# Antibody variants against quinol monooxygenase YgiN

The target was quinol monooxygenase YgiN from Rhizobium.

Target sequence: MATNNNETAALAPTTYFIKFKVKPGKNADFEKAIGEVMDGVREKETGNVYCDLLRFPEDHQTYAIVERFKDVEASAIHAEGEHIETFKAAILKNDLLDGPPEVQDLAFIRSK

Starting antibody Fv, numbered sequentially along each chain: VH: EVQLQQSGPELVKPGASVKMSCKASGYTFTKHSIHWNKQSHGKSLEWIGYIFTKEEVAGYNHKFKGKATLTVDKSSSTAYMDVRTLTSEDSAVYYCGRAYYGSFSYWGQGTTLTVSS VL: DVLMTQTPLSLPVSLGDQASISCRSSQTVNKHYFWYSLEWYLQKPGQSPKLLIYKVSNRASGVPDRFSGSGSGTDFTLKISRVEAEDLGVYYCFQTYGFRYTFGGGTKLEIK

Here is the predicted structure of the unmutated complex.
Amino acid sequence: MATNNNETAALAPTTYFIKFKVKPGKNADFEKAIGEVMDGVREKETGNVYCDLLRFPEDHQTYAIVERFKDVEASAIHAEGEHIETFKAAILKNDLLDGPPEVQDLAFIRSK
Amino acid sequence: EVQLQQSGPELVKPGASVKMSCKASGYTFTKHSIHWNKQSHGKSLEWIGYIFTKEEVAGYNHKFKGKATLTVDKSSSTAYMDVRTLTSEDSAVYYCGRAYYGSFSYWGQGTTLTVSS
Amino acid sequence: DVLMTQTPLSLPVSLGDQASISCRSSQTVNKHYFWYSLEWYLQKPGQSPKLLIYKVSNRASGVPDRFSGSGSGTDFTLKISRVEAEDLGVYYCFQTYGFRYTFGGGTKLEIK
Repeated sequence: MATNNNETAALAPTTYFIKFKVKPGKNADFEKAIGEVMDGVREKETGNVYCDLLRFPEDHQTYAIVERFKDVEASAIHAEGEHIETFKAAILKNDLLDGPPEVQDLAFIRSK
Repeated sequence: EVQLQQSGPELVKPGASVKMSCKASGYTFTKHSIHWNKQSHGKSLEWIGYIFTKEEVAGYNHKFKGKATLTVDKSSSTAYMDVRTLTSEDSAVYYCGRAYYGSFSYWGQGTTLTVSS
Repeated sequence: DVLMTQTPLSLPVSLGDQASISCRSSQTVNKHYFWYSLEWYLQKPGQSPKLLIYKVSNRASGVPDRFSGSGSGTDFTLKISRVEAEDLGVYYCFQTYGFRYTFGGGTKLEIK
């Protein structure tokens, strides 16, 4: 079914590309905080297909997460998870980010 | 049943401070953030800030930074807001709510603050 | 901060009319599930606000299907297909981009 992102939130993509701009001196704290989210996903979210943390090689302050969920319900469970709240609190408490995360919805096309 | 019970109305003089409360029940207090909002008579809602109750970490609207202070008491499942250096512009109804992304919003009944010289 | 502009400020209707309320953000509101939500609230006279719509278009529990939300980017709309007396009150849009939450200015739905 062809989807229109403007009108079909219930049919939204289940693959996300998320960029984080991390403040100077905060890389280790950020990696610890996001690592705890990823540990929670691995241990508790059977609907996660993959979740990879990446860093831009020419800009060491920019990280990305690429993640895919099997369906919209799995994505919603992730978004409402306690680990996400804890991560948001860590970002705020430790002043980790240089601006809000940039999140892009992607359509899954294929994997090998 | 989720409930947020706010403290009663306050009548205070300019220059004073007030501390109002929001007692939560019907859910695990430390799993959800509490947010606070202001509504002056006949005006729009304004977001004041929120507090992550487990970590006790608050974030504020810049307009209210230094004016409002958010705290919690985990043992009593109660969130607090202290508003200092009161003026007549602080007269409003103040709401607490459970900050929950994307599914539910539970609001207290509001605390009316009247600042009168 | 993201500025939310609602139009109209006042919307007089007859019962049974269709109503449409607009909300425009000063920045793109990119995501529905993890970090960002565009929500609609109704505040009836003498009551606390009640959640109607979350993540742009999802109805909260107990909200009649005559309410629908739509939009993307910077432009969002709440529609009421057949206004009933219980729908009268002030409608607010609300957003959570960047950990800084913003209400629109409100739209009063009232009998003409």

All structures and binding outcomes described here were computed by a model, and none was measured.

## 1. Heavy-chain 100 and light-chain 99

The first candidate swapped heavy-chain Tyr100 to Arg and light-chain Phe99 to Asn. The predicted effect was positive, and it became the baseline. Tyr100 had packed against and hydrogen-bonded to target Glu80, which arginine only grazed, while Asn99 gave up the phenylalanine's packing on target Lys88 and Ile91. The pose shifted. A positive charge may have suited the acidic surroundings, but the contacts did not explain the gain.

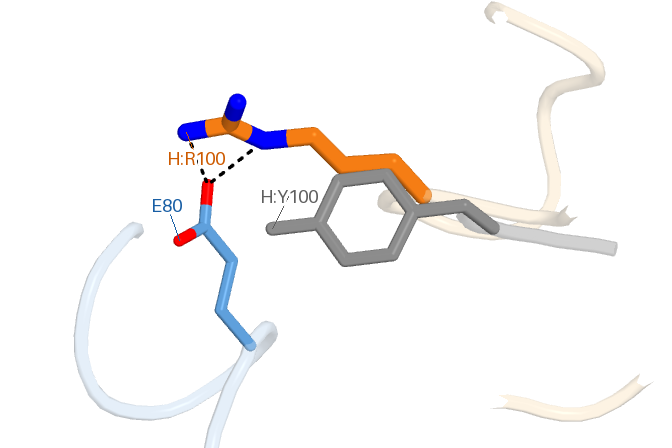
Heavy-chain Tyr100 to Arg beside target Glu80, with the old side chain gray, the new one orange and target residues blue. Dashes in these pictures mark polar contacts in a single prediction; the text goes by what most predictions agree on, which may be fewer bonds.

## 2. Heavy-chain 101 and light-chain 32 and 33

Heavy-chain Tyr101 to Ser, with light-chain His32 to Tyr and Tyr33 to Asp, was predicted to be harmless but no better, so the baseline stood. Ser101 replaced packing on target Glu80 with a hydrogen bond. Tyr32 lost the histidine's hydrogen bond to target Asp105 but extended its packing to Ala12 and Pro13. Asp33 lay against target Val103, abandoning Tyr16, His78 and a hydrogen bond to Glu67. Gains and losses may have cancelled.

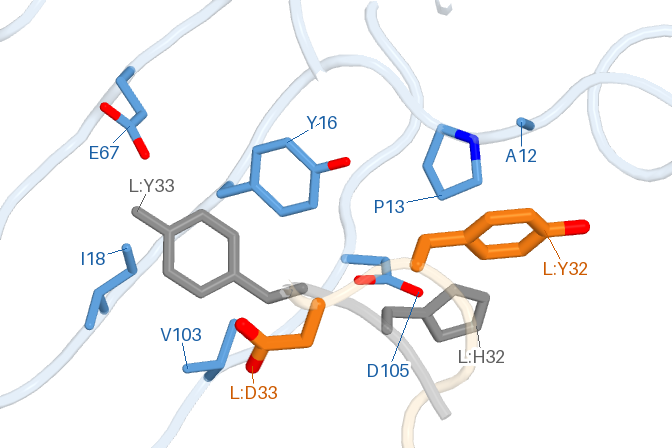
Light-chain His32 to Tyr and Tyr33 to Asp, with target Ala12, Pro13, Tyr16, Glu67, Val103 and Asp105.

## 3. Heavy-chain 54 and light-chain 33

With heavy-chain Lys54 to Ile and light-chain Tyr33 to Trp, the antibody was far less likely to bind, by the model. It could not be placed reliably, so its new contacts were unknown. Isoleucine could not keep the lysine's salt bridge to target Glu82, and tryptophan lacked the hydroxyl with which tyrosine could bond to target Glu67. Either loss may have mattered.

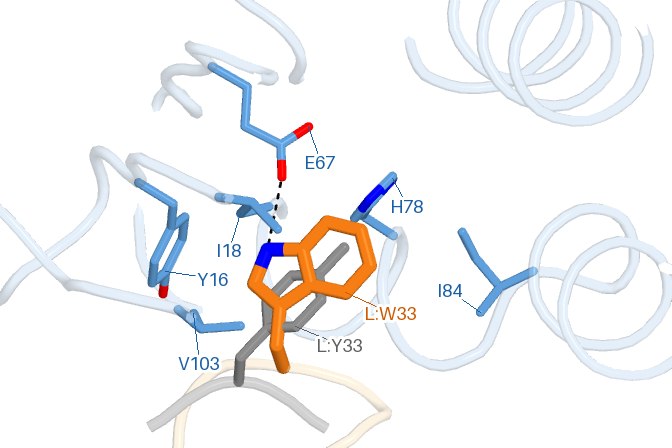
Light-chain Tyr33 to Trp among target Tyr16, Ile18, Glu67, His78, Ile84 and Val103.

## 4. Light-chain 32, 33 and 36

Three swaps in light-chain CDR-L1, His32 to Tyr, Tyr33 to Pro and Tyr36 to Thr, were together expected to hurt. Position 32 moved from target Asp105 to Val103. Pro33 merely brushed Asp105, losing the tyrosine's hold on target Tyr16, Glu67 and His78, and its rigid backbone may have reshaped the loop. Position 36 had no lasting contact before or after.

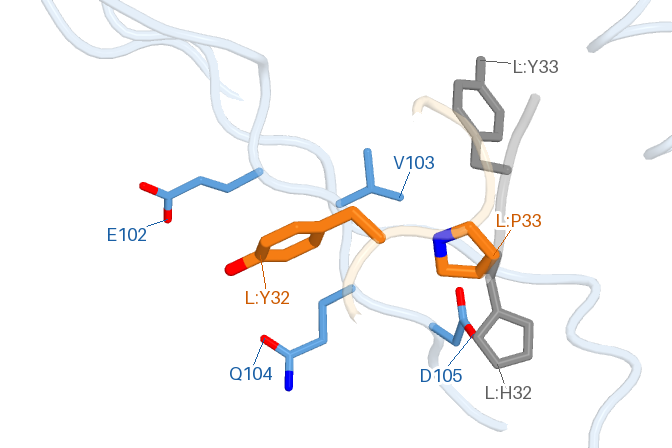
Light-chain His32 to Tyr and Tyr33 to Pro near target Glu102 through Asp105, with the old binder laid onto the new pose.

## 5. Heavy-chain 33 and light-chain 33 and 36

After heavy-chain Ser33 to Ala and light-chain Tyr33 to Trp and Tyr36 to Lys, the modelled interface deteriorated. Alanine removed a hydrogen bond to target Glu85. Tryptophan lay on target His78 and Ile84, away from Tyr16 and Glu67, and lysine found no stable partner. In the shifted pose, light-chain Phe34 gained target Phe20, but light-chain Trp35 lost Phe87. The new packing apparently did not repay the losses.

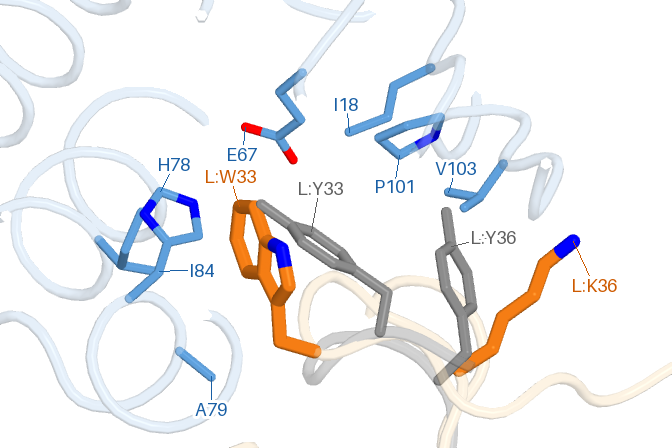
Light-chain Tyr33 to Trp and Tyr36 to Lys, with target Glu67, His78, Ile84 and Pro101.

## 6. Heavy-chain 52 and light-chain 34 and 36

Heavy-chain Phe52 to Leu, combined with light-chain Phe34 to Tyr and Tyr36 to Phe, had a strongly negative predicted effect. No dependable pose emerged. Leucine may have covered target Lys88, Ala89 and Leu92 less well than the ring had, and the added hydroxyl at 34 may have fitted poorly against nonpolar target Ala79 and Ile84. Tyr36 had had no persistent contact to lose.

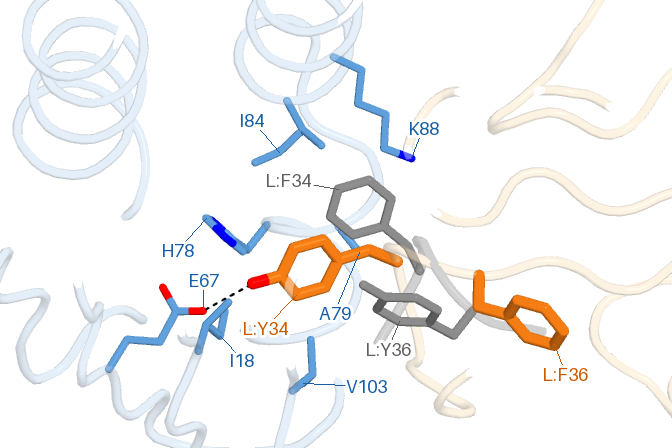
Light-chain Phe34 to Tyr and Tyr36 to Phe, with target His78, Ala79, Ile84 and Lys88.

## 7. Heavy-chain 31 and 59

Swapping heavy-chain Lys31 to Val and Gly59 to His was predicted to be very harmful and left the pose uncertain. Lys31, in CDR-H1, had rested against target Glu82, while Gly59, in CDR-H2, had just reached target Leu92. Lost charge complementarity or crowding at the former glycine could have been responsible.

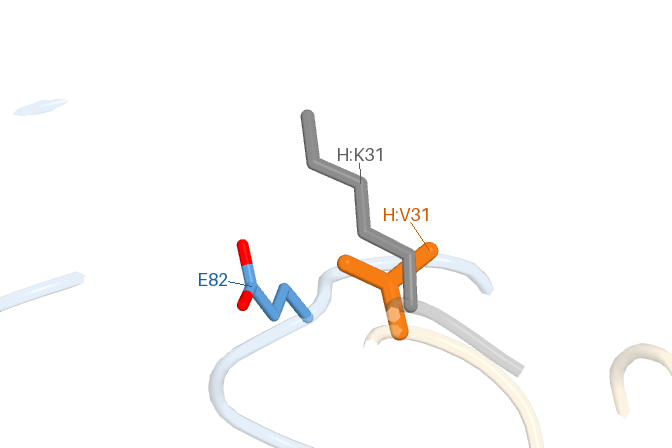
Heavy-chain Lys31 to Val beside target Glu82, with the variant laid onto the earlier design's pose.

## 8. Heavy-chain 33 and 100 and light-chain 36

This candidate carried heavy-chain Ser33 to Glu, the reversion Arg100 to Tyr, and light-chain Tyr36 to Trp. By the model it was much less likely to bind, with no trustworthy placement. Ser33 had hydrogen-bonded to target Glu85, Arg100 had skimmed target Glu80, and Tyr36 had lacked a regular partner. Adding an acid and removing a base beside these glutamates plausibly caused repulsion.

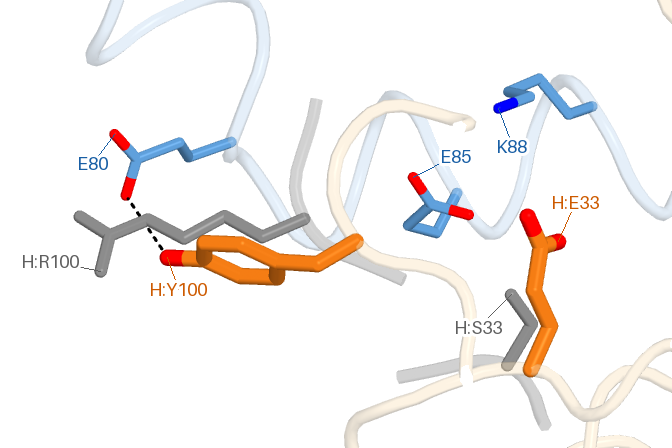
Heavy-chain Ser33 to Glu and Arg100 to Tyr, with target Glu80, Glu85 and Lys88.

## 9. Heavy-chain 55 and 103 and light-chain 32

With heavy-chain Glu55 to Gln and Ser103 to Ala, plus light-chain His32 to Tyr, the modelled interface improved, and all three entered the baseline. Gln55 kept the hydrogen bond to target Thr86 and the packing on Ala89 while shedding a charge near an acidic helix. Position 103 still made no regular contact. Tyr32 traded a hydrogen bond to target Asp105 for broader packing across Ala12, Pro13 and Asp105. As the pose moved, light-chain Asn30 and Ser57 gained hydrogen bonds to target Asp105 and Thr8, respectively. No single swap could be credited.

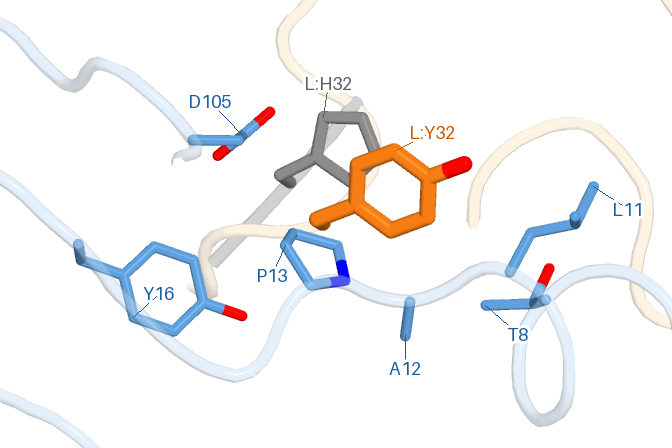
Light-chain His32 to Tyr among target Thr8, Leu11, Ala12, Pro13, Tyr16 and Asp105.

## 10. Heavy-chain 50 and light-chain 59

Heavy-chain Tyr50 to Gly with light-chain Arg59 to Ser was expected to hurt. Both shortened residues lost their packing, on target Leu92 and Asn5 respectively. Light-chain contacts with target Thr8, Ala12 and Tyr16 also disappeared, suggesting a wider loosening.

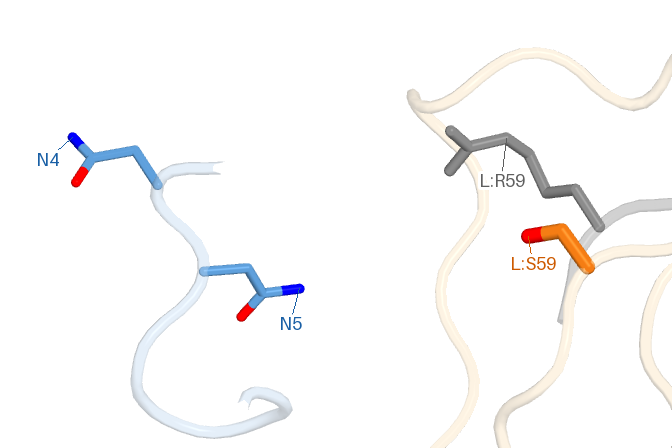
Light-chain Arg59 to Ser beside target Asn4 and Asn5.

## 11. Heavy-chain 50 and 101 and light-chain 33

For heavy-chain Tyr50 to Phe and Tyr101 to Arg, with light-chain Tyr33 to Leu, the predicted effect was sharply negative. Phe50 retained target Leu92, and Arg101 kept target Glu80 but lost Ala79. Leu33 no longer held target Tyr16, Ile18 or Val103. The pose changed, breaking the baseline's salt bridge from heavy-chain Arg100 to Glu80 and the bond from light-chain Asn30 to target Asp105. The adjacent arginines may have competed for one glutamate.

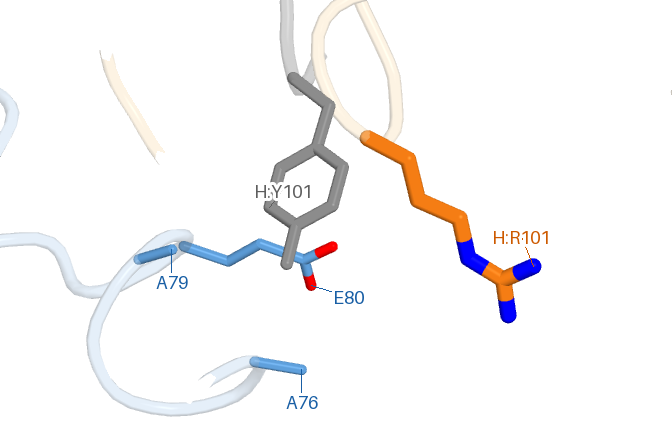
Heavy-chain Tyr101 to Arg near target Ala76, Ala79 and Glu80.

## 12. Heavy-chain 50 and light-chain 34 and 59

Heavy-chain Tyr50 to Trp came with light-chain Phe34 to Val and Arg59 to Gln, and the modelled interface deteriorated greatly. Trp50 still covered target Leu92, but Val34 kept only target Ala79, losing Ile84 and Lys88, and Gln59 released target Asn5. The altered pose added heavy-chain hydrogen bonds to target Glu80 and Glu85. These apparently could not offset the reduced packing, the broken Glu80 salt bridge and the lost light-chain bonds to target Thr8 and Asp105.

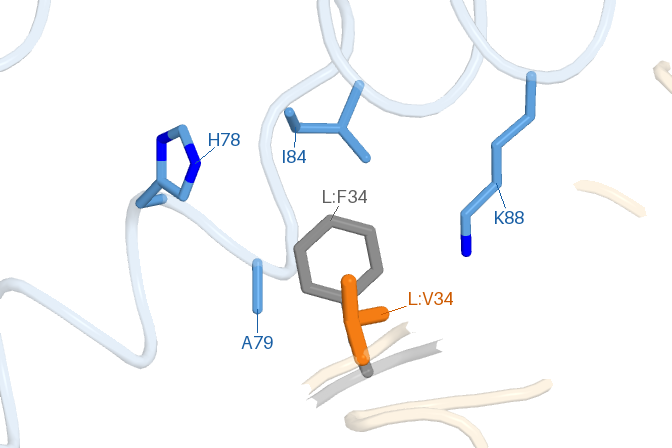
Light-chain Phe34 to Val, with target His78, Ala79, Ile84 and Lys88.

## 13. Heavy-chain 52 and light-chain 33 and 97

Heavy-chain Phe52 to Tyr, with light-chain Tyr33 to His and Tyr97 to Phe, was predicted to be harmful. Each ring kept its target partners: Glu85, Lys88, Ala89 and Leu92 for Tyr52; Tyr16, Ile18 and Val103 for His33; and Pro100 for Phe97. His33 even added a hydrogen bond to target Glu67, and its neighbours gained contacts, although light-chain Ser57 lost target Thr8. The contacts did not account for the decline.

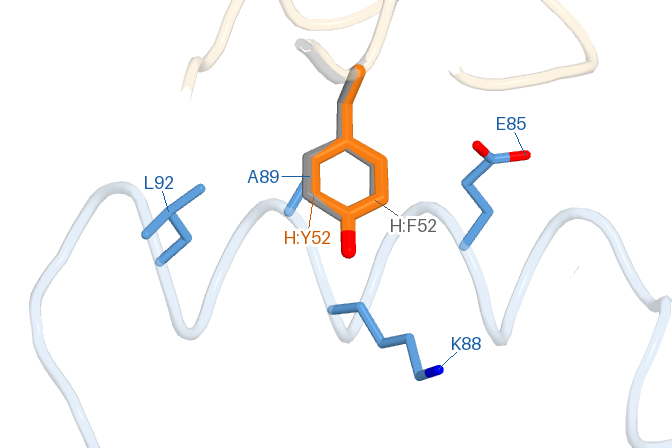
Heavy-chain Phe52 to Tyr, with target Glu85, Lys88, Ala89 and Leu92.

## 14. Light-chain 35, 58 and 98

Light-chain Trp35 to Tyr, Asn58 to Gln and Gly98 to Asn were together expected to hurt badly. Tryptophan had spanned target Phe87, Lys88, Ile91 and Pro101, whereas tyrosine reached only Val103. Gln58 lost a faint contact with target Thr8, and Asn98 packed more fully on target Pro100. The pose shifted, and light-chain Tyr36 lost its hydrogen bond to the Pro101 backbone. The smaller ring perhaps could not bridge the target's helix and loop.

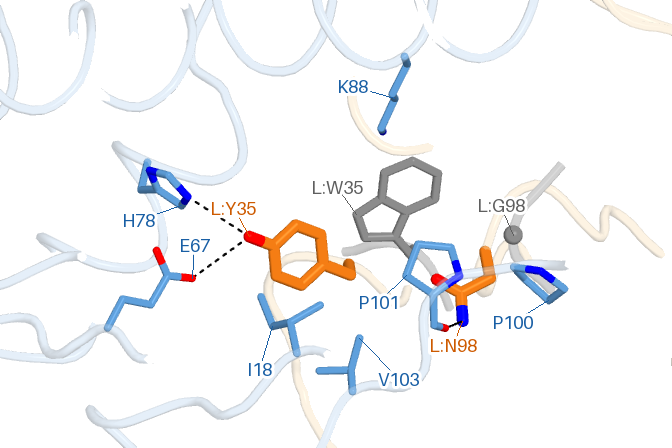
Light-chain Trp35 to Tyr and Gly98 to Asn, with target Lys88, Pro100, Pro101 and Val103.

## 15. Heavy-chain 52 and light-chain 35

Heavy-chain Phe52 to Gln and light-chain Trp35 to Phe made binding far less likely, by the model, which settled on no convincing pose. Both original rings had packed on the target helix around Lys88. Making one polar and shrinking the other probably removed too much nonpolar surface.

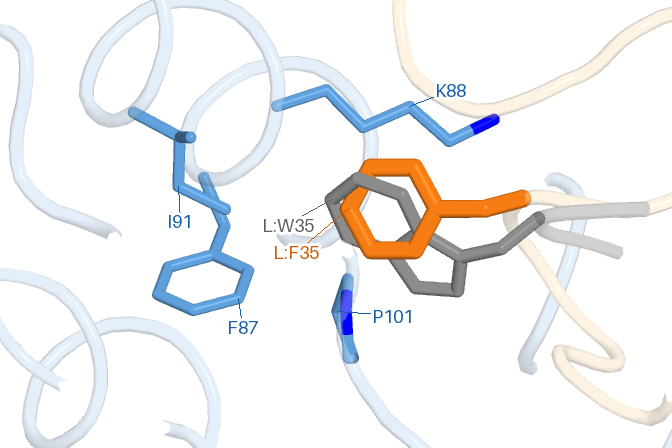
Light-chain Trp35 to Phe among target Phe87, Lys88, Ile91 and Pro101.

## 16. Heavy-chain 101 and 104 and light-chain 34

Heavy-chain Tyr101 to Phe and Phe104 to Ile, with light-chain Phe34 to Pro, were predicted to be helpful and joined the baseline. Position 101 moved from target Ala79 and Glu80 to Glu85 and Lys88, while 104 remained without a lasting contact. Pro34 kept target Ala79 and Ile84 and hydrogen-bonded to Lys88 through its backbone, suggesting that fit mattered more than size there.

In the new pose, heavy-chain Arg100 exchanged its Glu80 salt bridge for hydrogen bonds to the backbone of target Glu80 and Gly81, and heavy-chain Val57 gained target Ala89. Light-chain Asn30 and Tyr32 lost target Asp105 and Ala12, respectively.

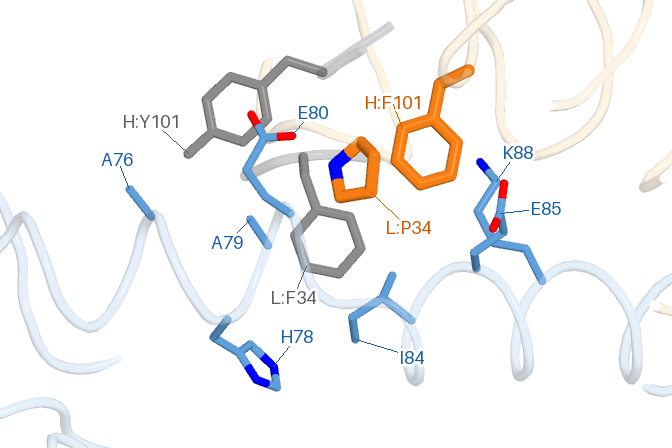
Light-chain Phe34 to Pro and heavy-chain Tyr101 to Phe, with target Ala79, Glu80, Ile84, Glu85 and Lys88.

## What the predictions favored

Candidate 16, which also carried the swaps of candidates 1 and 9, was the best overall. It had a confidently modelled interface and was predicted to be far more likely to bind than the starting antibody.

Final sequence: VH: EVQLQQSGPELVKPGASVKMSCKASGYTFTKHSIHWNKQSHGKSLEWIGYIFTKQEVAGYNHKFKGKATLTVDKSSSTAYMDVRTLTSEDSAVYYCGRARFGAISYWGQGTTLTVSS VL: DVLMTQTPLSLPVSLGDQASISCRSSQTVNKYYPWYSLEWYLQKPGQSPKLLIYKVSNRASGVPDRFSGSGSGTDFTLKISRVEAEDLGVYYCFQTYGNRYTFGGGTKLEIK

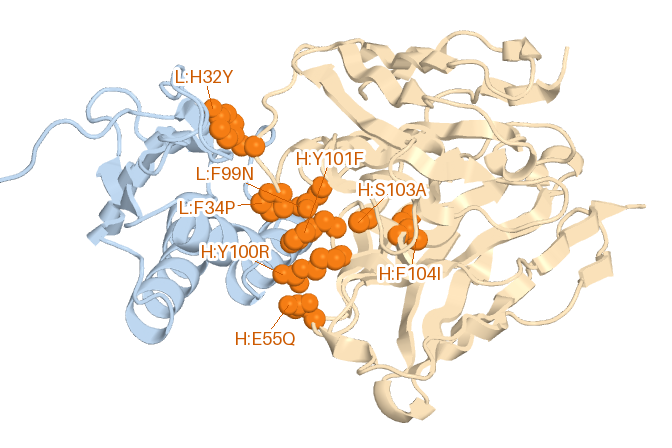
The final complex, with the target pale blue, the binder pale orange and side chains that differ from the start as orange spheres.

Because swaps came in groups, preferences at single positions remained inferences. The predictions favored nonpolar cover of the target helix from Glu85 to Lys93, supplied by heavy-chain Tyr50, Phe52, Val57 and Phe101, with the large ring of light-chain Trp35 bridging to target Pro101. Light-chain Tyr36 and Tyr97 covered target Pro100, Tyr32 finally lay on target Tyr16, Val103 and Asp105, and Pro34, Gly98 and Asn99 hydrogen-bonded to target Lys88.

Around target Glu80, Glu82 and Glu85, the predictions favored positive or neutral partners. Heavy-chain Arg100 ended in a salt bridge with Glu85 and light-chain Lys55 in one with Glu80, while uncharged heavy-chain Gln55 bonded to target Thr86.

They disfavored candidates that added an acid or removed a base near this patch, replaced heavy-chain Tyr50 or Phe52, or shrank light-chain Trp35. Replacing light-chain Tyr33 never accompanied a gain, and at light-chain 34 proline did, whereas valine and tyrosine did not.